Shaping a minibinder against a COQ10 START domain protein

The binder covered a surface made of one helix and the glycine-rich loops beside it. That surface belonged to the coenzyme Q-binding protein COQ10 START domain-containing protein from Actinomycetes, and the 64-residue minibinder met it with four strands and a loop.

Target sequence: MSTLEKHVDVGVPIAKAWDSLHRMEDYPRFVEGVRDARTEAGRRAHLDVEAGGRSREIEAEVSDHEDERVMEWHTTGAPELTGSFSLQPLDQNHTRVRTRIEYDPDTLREAFGGPKGFAQANAIERLVGSDLAHLKDYLEQGR

Starting binder: SIEEDLERIKEILEELSKSGPVYSMTIELDGDSYFVVKDSERNVYVVYYEDEDGDDQEVEYPIQ

A model of the two together, with the target as the first chain:
């Protein structure tokens, strides 16, 4: 198991960032690797994810720790992924969004291809960094 | 050769970028595999590949 952590600071109040992260049907608008997203009542999402030229349908379940402003998620199939979004107010109009992703290097590579070892971790970090940058733009421009 | 493949990859990425930046893809040339990711923070494509000795390498191309 390998872990990636990154953050982005966004110029919106924490309540707006929190609500937007829970509108998972909107993820294709700022997560480039997510081509389509559907949600079921409650906290289950079905995502069409493309990376490395390969597409997979991924089901994820979401669990909130609302008092701590943590949104945990995990896939309910392959590839096995677990992660979270953690929100921290910097002030009334600025929020830090931290993401953490745990992945098994071999099964992730089987699903989407790519390099192994340190190069794999590096590639994933760049893609997640790109997604966080787009999240910032999406949130700061409103809906 | 890898050097020729990398020149070809630069051309492919330049052509594809005319329709918008590429997020991630795999390009196969002459039995060699090249994994491409976008680094939006640095505005580059990063291409991962194994060199002739089997060592992991990367190169960057600016996004136009």
């Amino acid at each position: 198991m390998s872990t990636l952590e990154k953050h982005v600071d966004v110029g919106v109040p924490i309540a707006k960032a929190w609500d937007s992260l829970h509108r998972m049907e909107d993820y294709p608008r700022f997560v480039e690797g997510v081509r389509d997203a559907r949600t079921e009542a409650g906290r289950r999402a079905h995502l069409d994810v493309e990376a490395g030229g390969r597409s997979r349908e991924i089901e994820a379940e979401v669990s909130d720790h609302e008092d701590e402003r943590v949104m945990e998620w995990h896939t309910t199939g392959a590839p096995e992924l677990t992660g979270s979004f953690s929100l921290q107010p910097l002030d009334q109009n600025h929020t830090r969004v931290r993401t953490r992703i745990e992945y098994d290097p071999d099964t992730l590579r089987e699903a989407f291809g790519g390099p192994k070892g340190f190069a794999q971790a590096n590639a994933i970090e760049r893609l997640v960094g790109s997604d966080l940058a787009h999240l910032k733009d999406y949130l700061e421009q409103g809906r | 050769s890898i050097e020729e493949d990398l020149e070809r990859i630069k051309e492919i990425l330049e052509e594809l970028s005319k329709s918008g930046p590429v997020y991630s893809m795999t390009i196969e040339l002459d039995g060699d595999s090249y994994f491409v990711v976008k680094d939006s923070e640095r505005n580059v494509y990063v291409v991962y590949y194994e060199d002739e000795d089997g060592d992991d390498q990367e190169v960057e191309y600016p996004i136009q």

All structures and effects on binding were a prediction model's presumably reasonable guesses, not measurements. Each mutant was made from the working design, meaning the best binder so far, initially the starting sequence.

The first mutant put aspartate in place of Ser24, valine in place of Lys38, glutamate in place of Asp39 and glutamate in place of Tyr48. On the target, Ser24 had hydrogen-bonded to the Gly52 backbone, while Lys38 and Asp39 had formed salt bridges with Glu32 and Arg126, respectively. Tyr48 had lain against target Pro115, Ala119, Asn122 and Ala123. The predicted result was a severe impairment of binding. No reliable pose emerged, so no single replacement could be blamed.

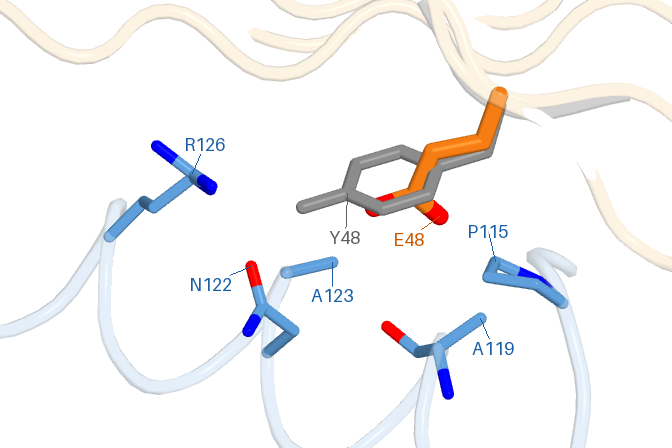
Glutamate in place of Tyr48, overlaid on the earlier pose near target Pro115, Ala123 and Arg126, with the old side chain gray, the new one orange and target residues blue. Only one of the repeated predictions is pictured each time, with dashes for its possible hydrogen bonds; the text counts only contacts that most of the models share.

The next mutant had glutamine in place of Ser24, glutamate in place of Val37, tryptophan in place of Val46 and phenylalanine in place of Tyr48. Both valines had rested on target Arg126, and Val37 also on Leu127. With these replacements, the binder was expected to grip far more loosely than the working design. Its placement was uncertain, but added charge and bulk may have fitted poorly against the helix.

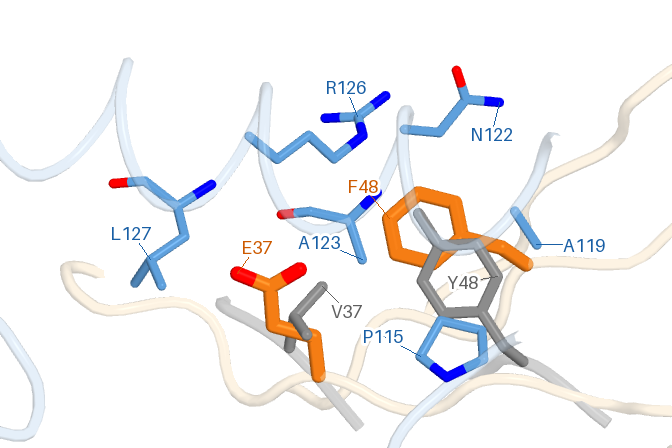
Phenylalanine in place of Tyr48 and glutamate in place of Val37, with target Ala123, Arg126 and Leu127.

Then came asparagine in place of both Ser24 and Arg42, tyrosine in place of Lys38 and threonine in place of Val46. Arg42 had sat near the like charge of target Arg126, and Lys38 had paired with target Glu32. Predicted binding strength was far below that of the working design. There was no dependable pose to interpret, and any relief of repulsion was apparently outweighed.

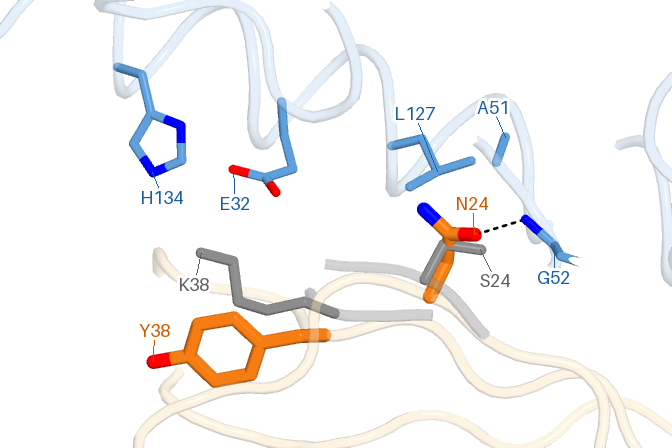
Asparagine in place of Ser24 and tyrosine in place of Lys38, with target Glu32, Gly52 and Leu127.

Tryptophan in place of Tyr48 was tried alone. Besides its packing, the tyrosine had hydrogen-bonded to target Arg126 and the Ala123 backbone. Modelled binding was impaired. Tryptophan covered the same patch but made neither bond. Elsewhere, binder Glu60 gained a salt bridge to target Arg126, and binder Ser40 lost a hydrogen bond to target Ser130. A larger ring probably could not make up for the missing hydroxyl.

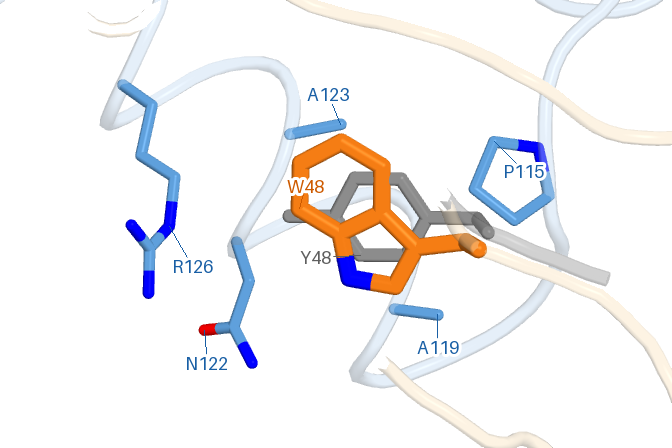
Tryptophan in place of Tyr48, with target Pro115, Ala119, Asn122, Ala123 and Arg126.

Another mutant put asparagine in place of both Tyr23 and Phe35, and methionine in place of Lys38. Tyr23 had touched target Glu32, Gly33, Leu127 and Asp131, while Phe35 had covered target Gly52, Gly113, Gly114 and Pro115. Once these changes were made, the predicted grip was much looser than the working design's. No pose was trustworthy, perhaps because two rings and the charge facing target Glu32 had gone together.

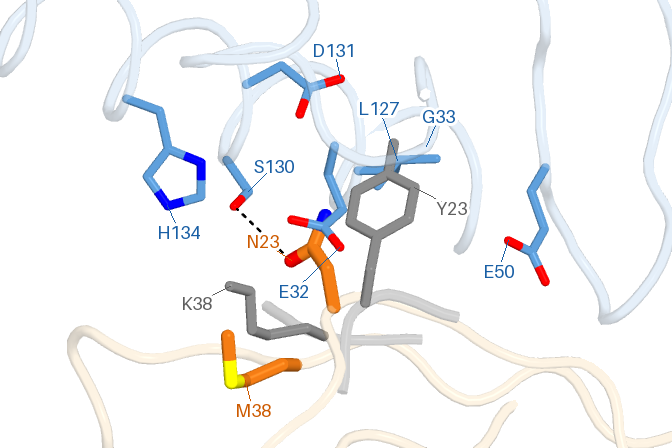
Asparagine in place of Tyr23 and methionine in place of Lys38, with target Glu32, Gly33 and Asp131.

Tyrosine in place of Phe35 added only a hydroxyl to the ring lying on the target's glycines. Computed binding strength was lower than for the working design. The ring kept target Gly52, Gly114 and Pro115 but lost Gly113. Glycines let a ring approach the backbone closely, and that fit may have left little room for a polar group.

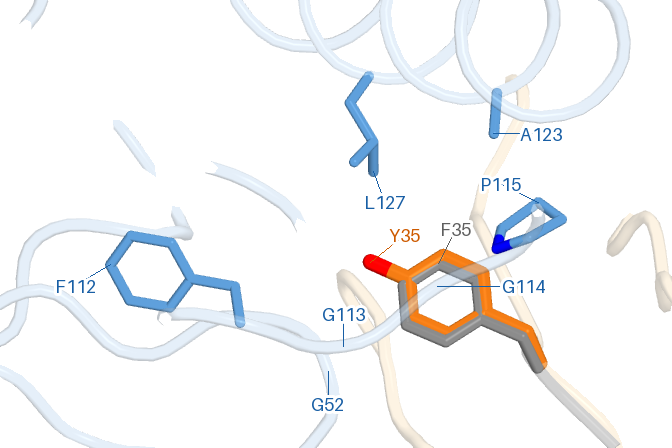
Tyrosine in place of Phe35, with target Gly52, Gly113, Gly114 and Pro115.

Next were aspartate in place of both Ser24 and Glu50, and arginine in place of both Ser40 and Glu58. The serines had bonded to target Gly52 and Ser130, respectively, and Glu58 had paired with target Arg126. Glu50 had no lasting partner. A large impairment of binding was predicted. The pose was unresolved, though turning an acid beside Arg126 into a base plausibly caused repulsion.

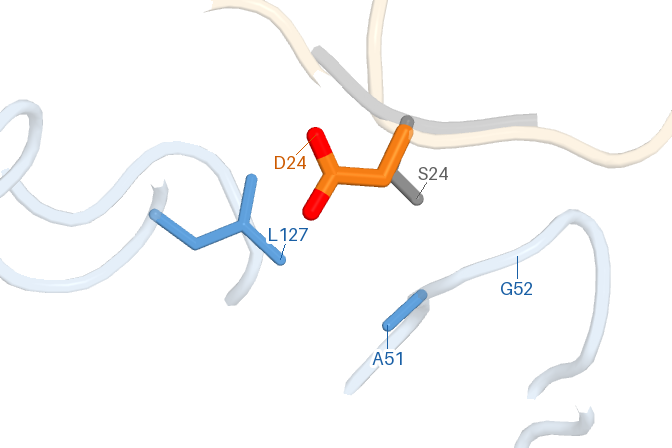
Aspartate in place of Ser24, overlaid on the earlier pose, with target Ala51, Gly52 and Leu127.

Serine in place of Asp39 changed a residue that had both leaned on target Arg126 and formed a salt bridge with it. This binder was expected to hold more loosely than the working design. The serine only grazed target Ser130, binder Val37 lost contact with Arg126, and binder Ser40 lost a hydrogen bond to Ser130. The aspartate had probably helped seat its neighbors as well as supplying charge.

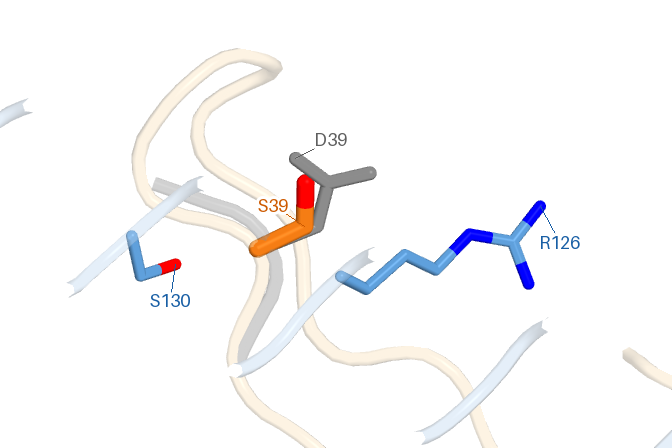
Serine in place of Asp39, with target Arg126 and Ser130.

Threonine in place of Tyr48 revisited the ring that spanned target Pro115 and the helix. Binding strength in the model was far lower than for the working design, and no convincing pose remained. Threonine also carried a hydroxyl, but was presumably too short to fill the space or reach the tyrosine's partners.

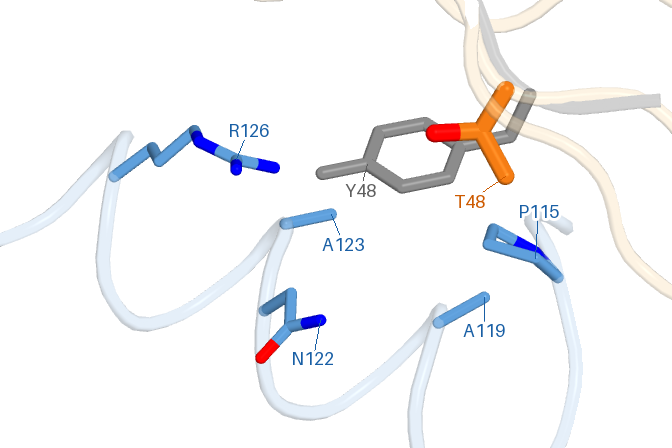
Threonine in place of Tyr48, with target Pro115, Ala123 and Arg126.

One mutant combined tyrosine in place of Phe35, alanine in place of Val46, glutamate in place of Asp56 and lysine in place of Glu58. Phe35 had covered the target's glycines, Val46 and Glu58 had met its Arg126, and Asp56 had brushed its Lys116 and Ala119. What followed was a steep fall in predicted binding, with no settled pose. Tyrosine had already been unfavorable alone, and reduced packing and reversed charge near Arg126 may have added to the cost.

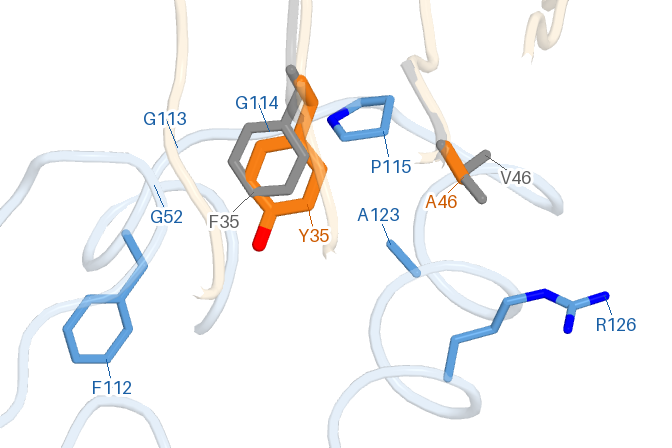
Tyrosine in place of Phe35 and alanine in place of Val46, with target Gly52, Pro115 and Arg126.

Phenylalanine in place of both Tyr23 and Tyr48 came with lysine in place of Ser24. All three old residues had made hydrogen bonds to the target: Tyr23 to Asp131, Tyr48 to Ala123 and Arg126, and Ser24 to Gly52. The modelled grip became far weaker than the working design's. The binder could not be placed reliably, so the lost hydroxyls and the long lysine both remained possible causes.

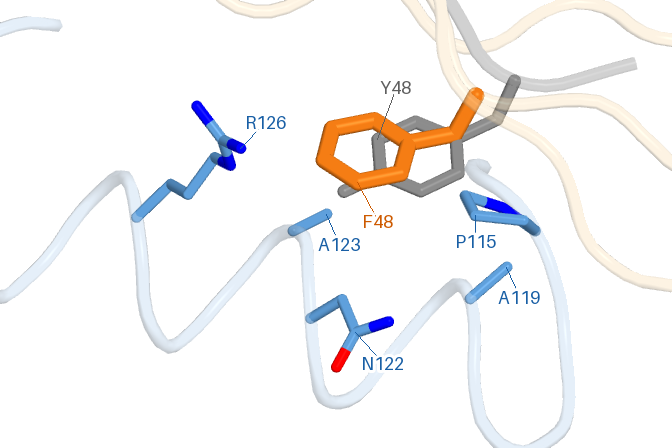
Phenylalanine in place of Tyr48, with target Pro115, Ala123 and Arg126.

The following mutant had histidine in place of Met25, lysine in place of Ser40 and isoleucine in place of Tyr48. Met25 had skimmed target Gly52 and Gly53, while Ser40 and Tyr48 had bonded to the helix. Predicted affinity was lower than for the working design. Histidine stayed marginal, lysine just reached target His134, and isoleucine lay on the helix without hydrogen bonds. Despite some new contacts elsewhere, binder Phe35 lost target Gly113 and Gly114, and binder Lys38 lost its salt bridge, suggesting a shifted fit.

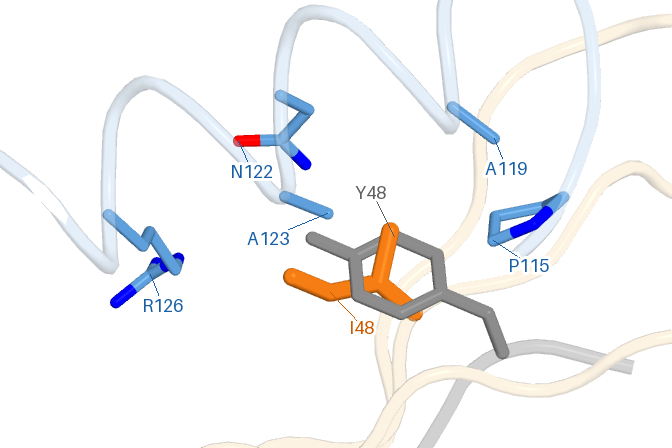
Isoleucine in place of Tyr48, with target Ala119, Asn122, Ala123 and Arg126.

Leucine in place of Met25 was joined by alanine in place of Ser40 and phenylalanine in place of Tyr61. Of the old residues, only Ser40 had a firm target contact, with Ser130. The predicted effect was enhanced binding, and this mutant became the working design. Alanine kept the backbone hydrogen bond and packing with Ser130, so the serine hydroxyl seemed dispensable. Leu25 remained peripheral, Phe61 made no steady contact, and binder Ser24 gained target Ala51. These small changes did not clearly explain the gain.

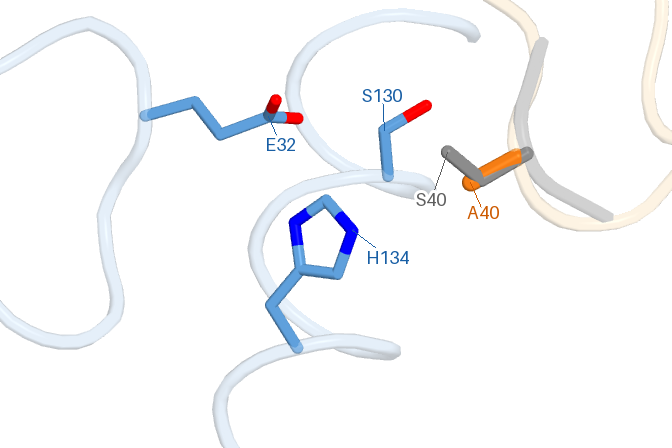
Alanine in place of Ser40, with target Glu32, Ser130 and His134.

Glutamine in place of Asp56 altered a residue in faint contact with target Lys116 and Ala119. Once it was made, the binder was expected to grip more tightly than the working design, and the replacement was kept. Glutamine settled against Ala119, probably because a longer, neutral side chain suited that small nonpolar surface better.

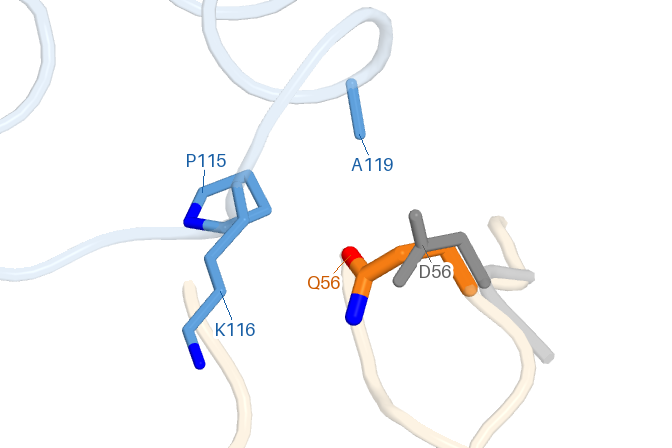
Glutamine in place of Asp56, with target Pro115, Lys116 and Ala119.

That design received alanine in place of Tyr23, arginine in place of Lys38, valine in place of Glu41 and glutamate in place of Arg42. On the target, Tyr23 had packed broadly and bonded to Asp131, Lys38 had paired with Glu32, Glu41 had grazed Lys6, and Arg42 had lain near Arg126. Computed binding strength was higher than for the working design, and all four were carried forward. Ala23 touched only target Glu32, Arg38 preserved the salt bridge, and Val41 and Glu42 lightly met the helix. Binder Glu60 gained a salt bridge to target Arg126, although Ser24 and Val37 each lost some packing. Removing repulsion near Arg126 was a plausible contributor, but was not tested alone.

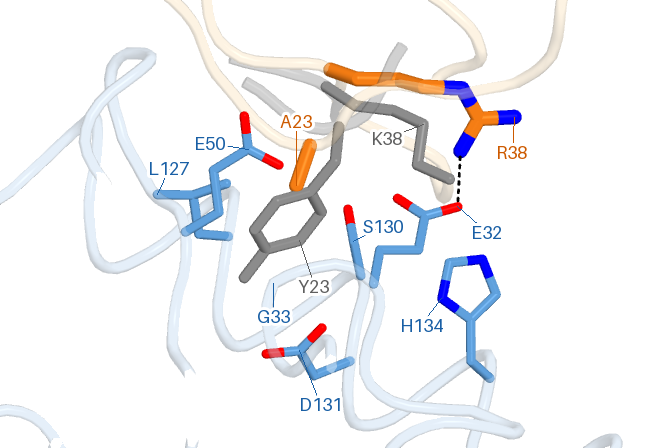
Alanine in place of Tyr23 and arginine in place of Lys38, with target Glu32, Ser130 and Asp131.

Lysine in place of Glu42 reversed a charge at the edge of target Arg126. Predicted binding was greatly impaired, and the glutamate stayed. Lysine found no steady partner, binder Glu60 lost its bridge to Arg126, and binder Tyr48 lost a hydrogen bond to target Asn122. Charge here seemed to matter despite little direct contact, although earlier designs had accommodated arginine.

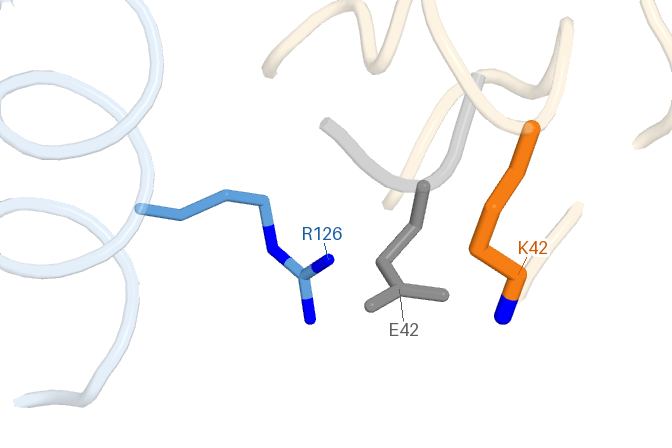
Lysine in place of Glu42, with target Arg126.

Another mutant put histidine in place of Ala23, isoleucine in place of Leu25, tryptophan in place of Val37 and asparagine in place of Arg38. Ala23 and Arg38 had met target Glu32, Leu25 had skimmed target Gly52 and Gly53, and Val37 had rested on target Ala123 and Leu127. The expected grip was far looser than the working design's. With no credible pose, crowding by tryptophan and a lost salt bridge were only possible explanations.

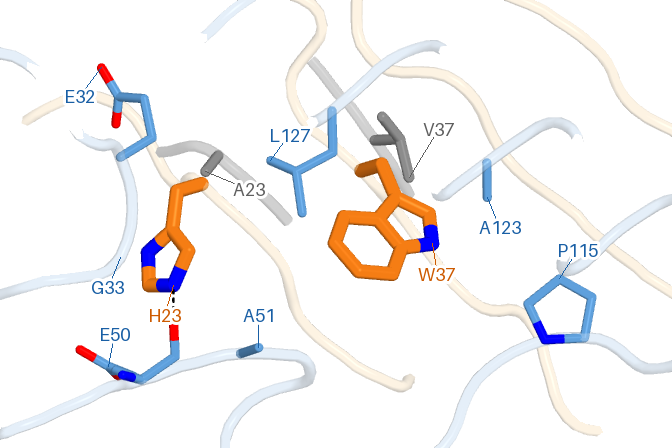
Histidine in place of Ala23 and tryptophan in place of Val37, with target Glu32, Ala123 and Leu127.

The best design overall carried the new residues Ala23, Leu25, Arg38, Ala40, Val41, Glu42, Gln56 and Phe61, and was predicted to bind far better than the start, in a confidently modelled pose.

Final binder: SIEEDLERIKEILEELSKSGPVASLTIELDGDSYFVVRDAVENVYVVYYEDEDGDQQEVEFPIQ

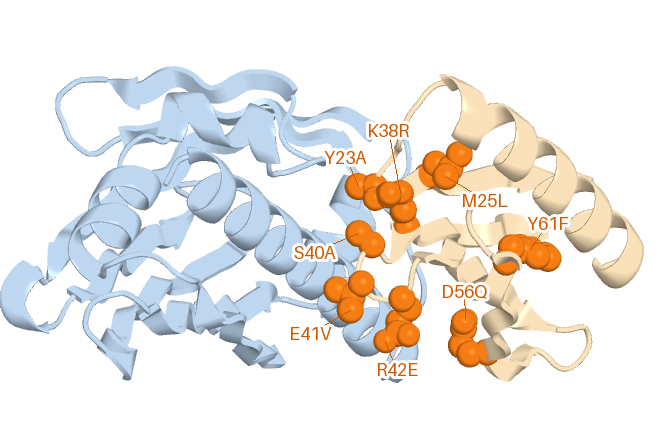
The whole final complex, with the target pale blue, the binder pale orange and side chains that differ from the start as orange spheres.

The predictions favored a binder that surrounded target Arg126 with acids: Asp39, Glu58 and Glu60 in salt bridges, and Glu42 nearby. They preferred phenylalanine at binder position 35 over the target's glycine-rich loops, and tyrosine at 48 for both packing and hydrogen bonds. The best design also had Ser24 and Thr26 bonding to the target's Gly52 backbone, a positive residue at 38 facing target Glu32, compact valines at 37 and 46, alanine at 40 against target Ser130, and glutamine at 56 reaching target Ala119. A ring at binder position 23 was not required.

In single replacements, the predictions disfavored lysine at 42, serine at 39, tyrosine at 35, and tryptophan or threonine at 48. Replacing Ser24, putting a base at 40 or 58, or enlarging either valine also looked unfavorable, though that evidence came only from mutants with several replacements.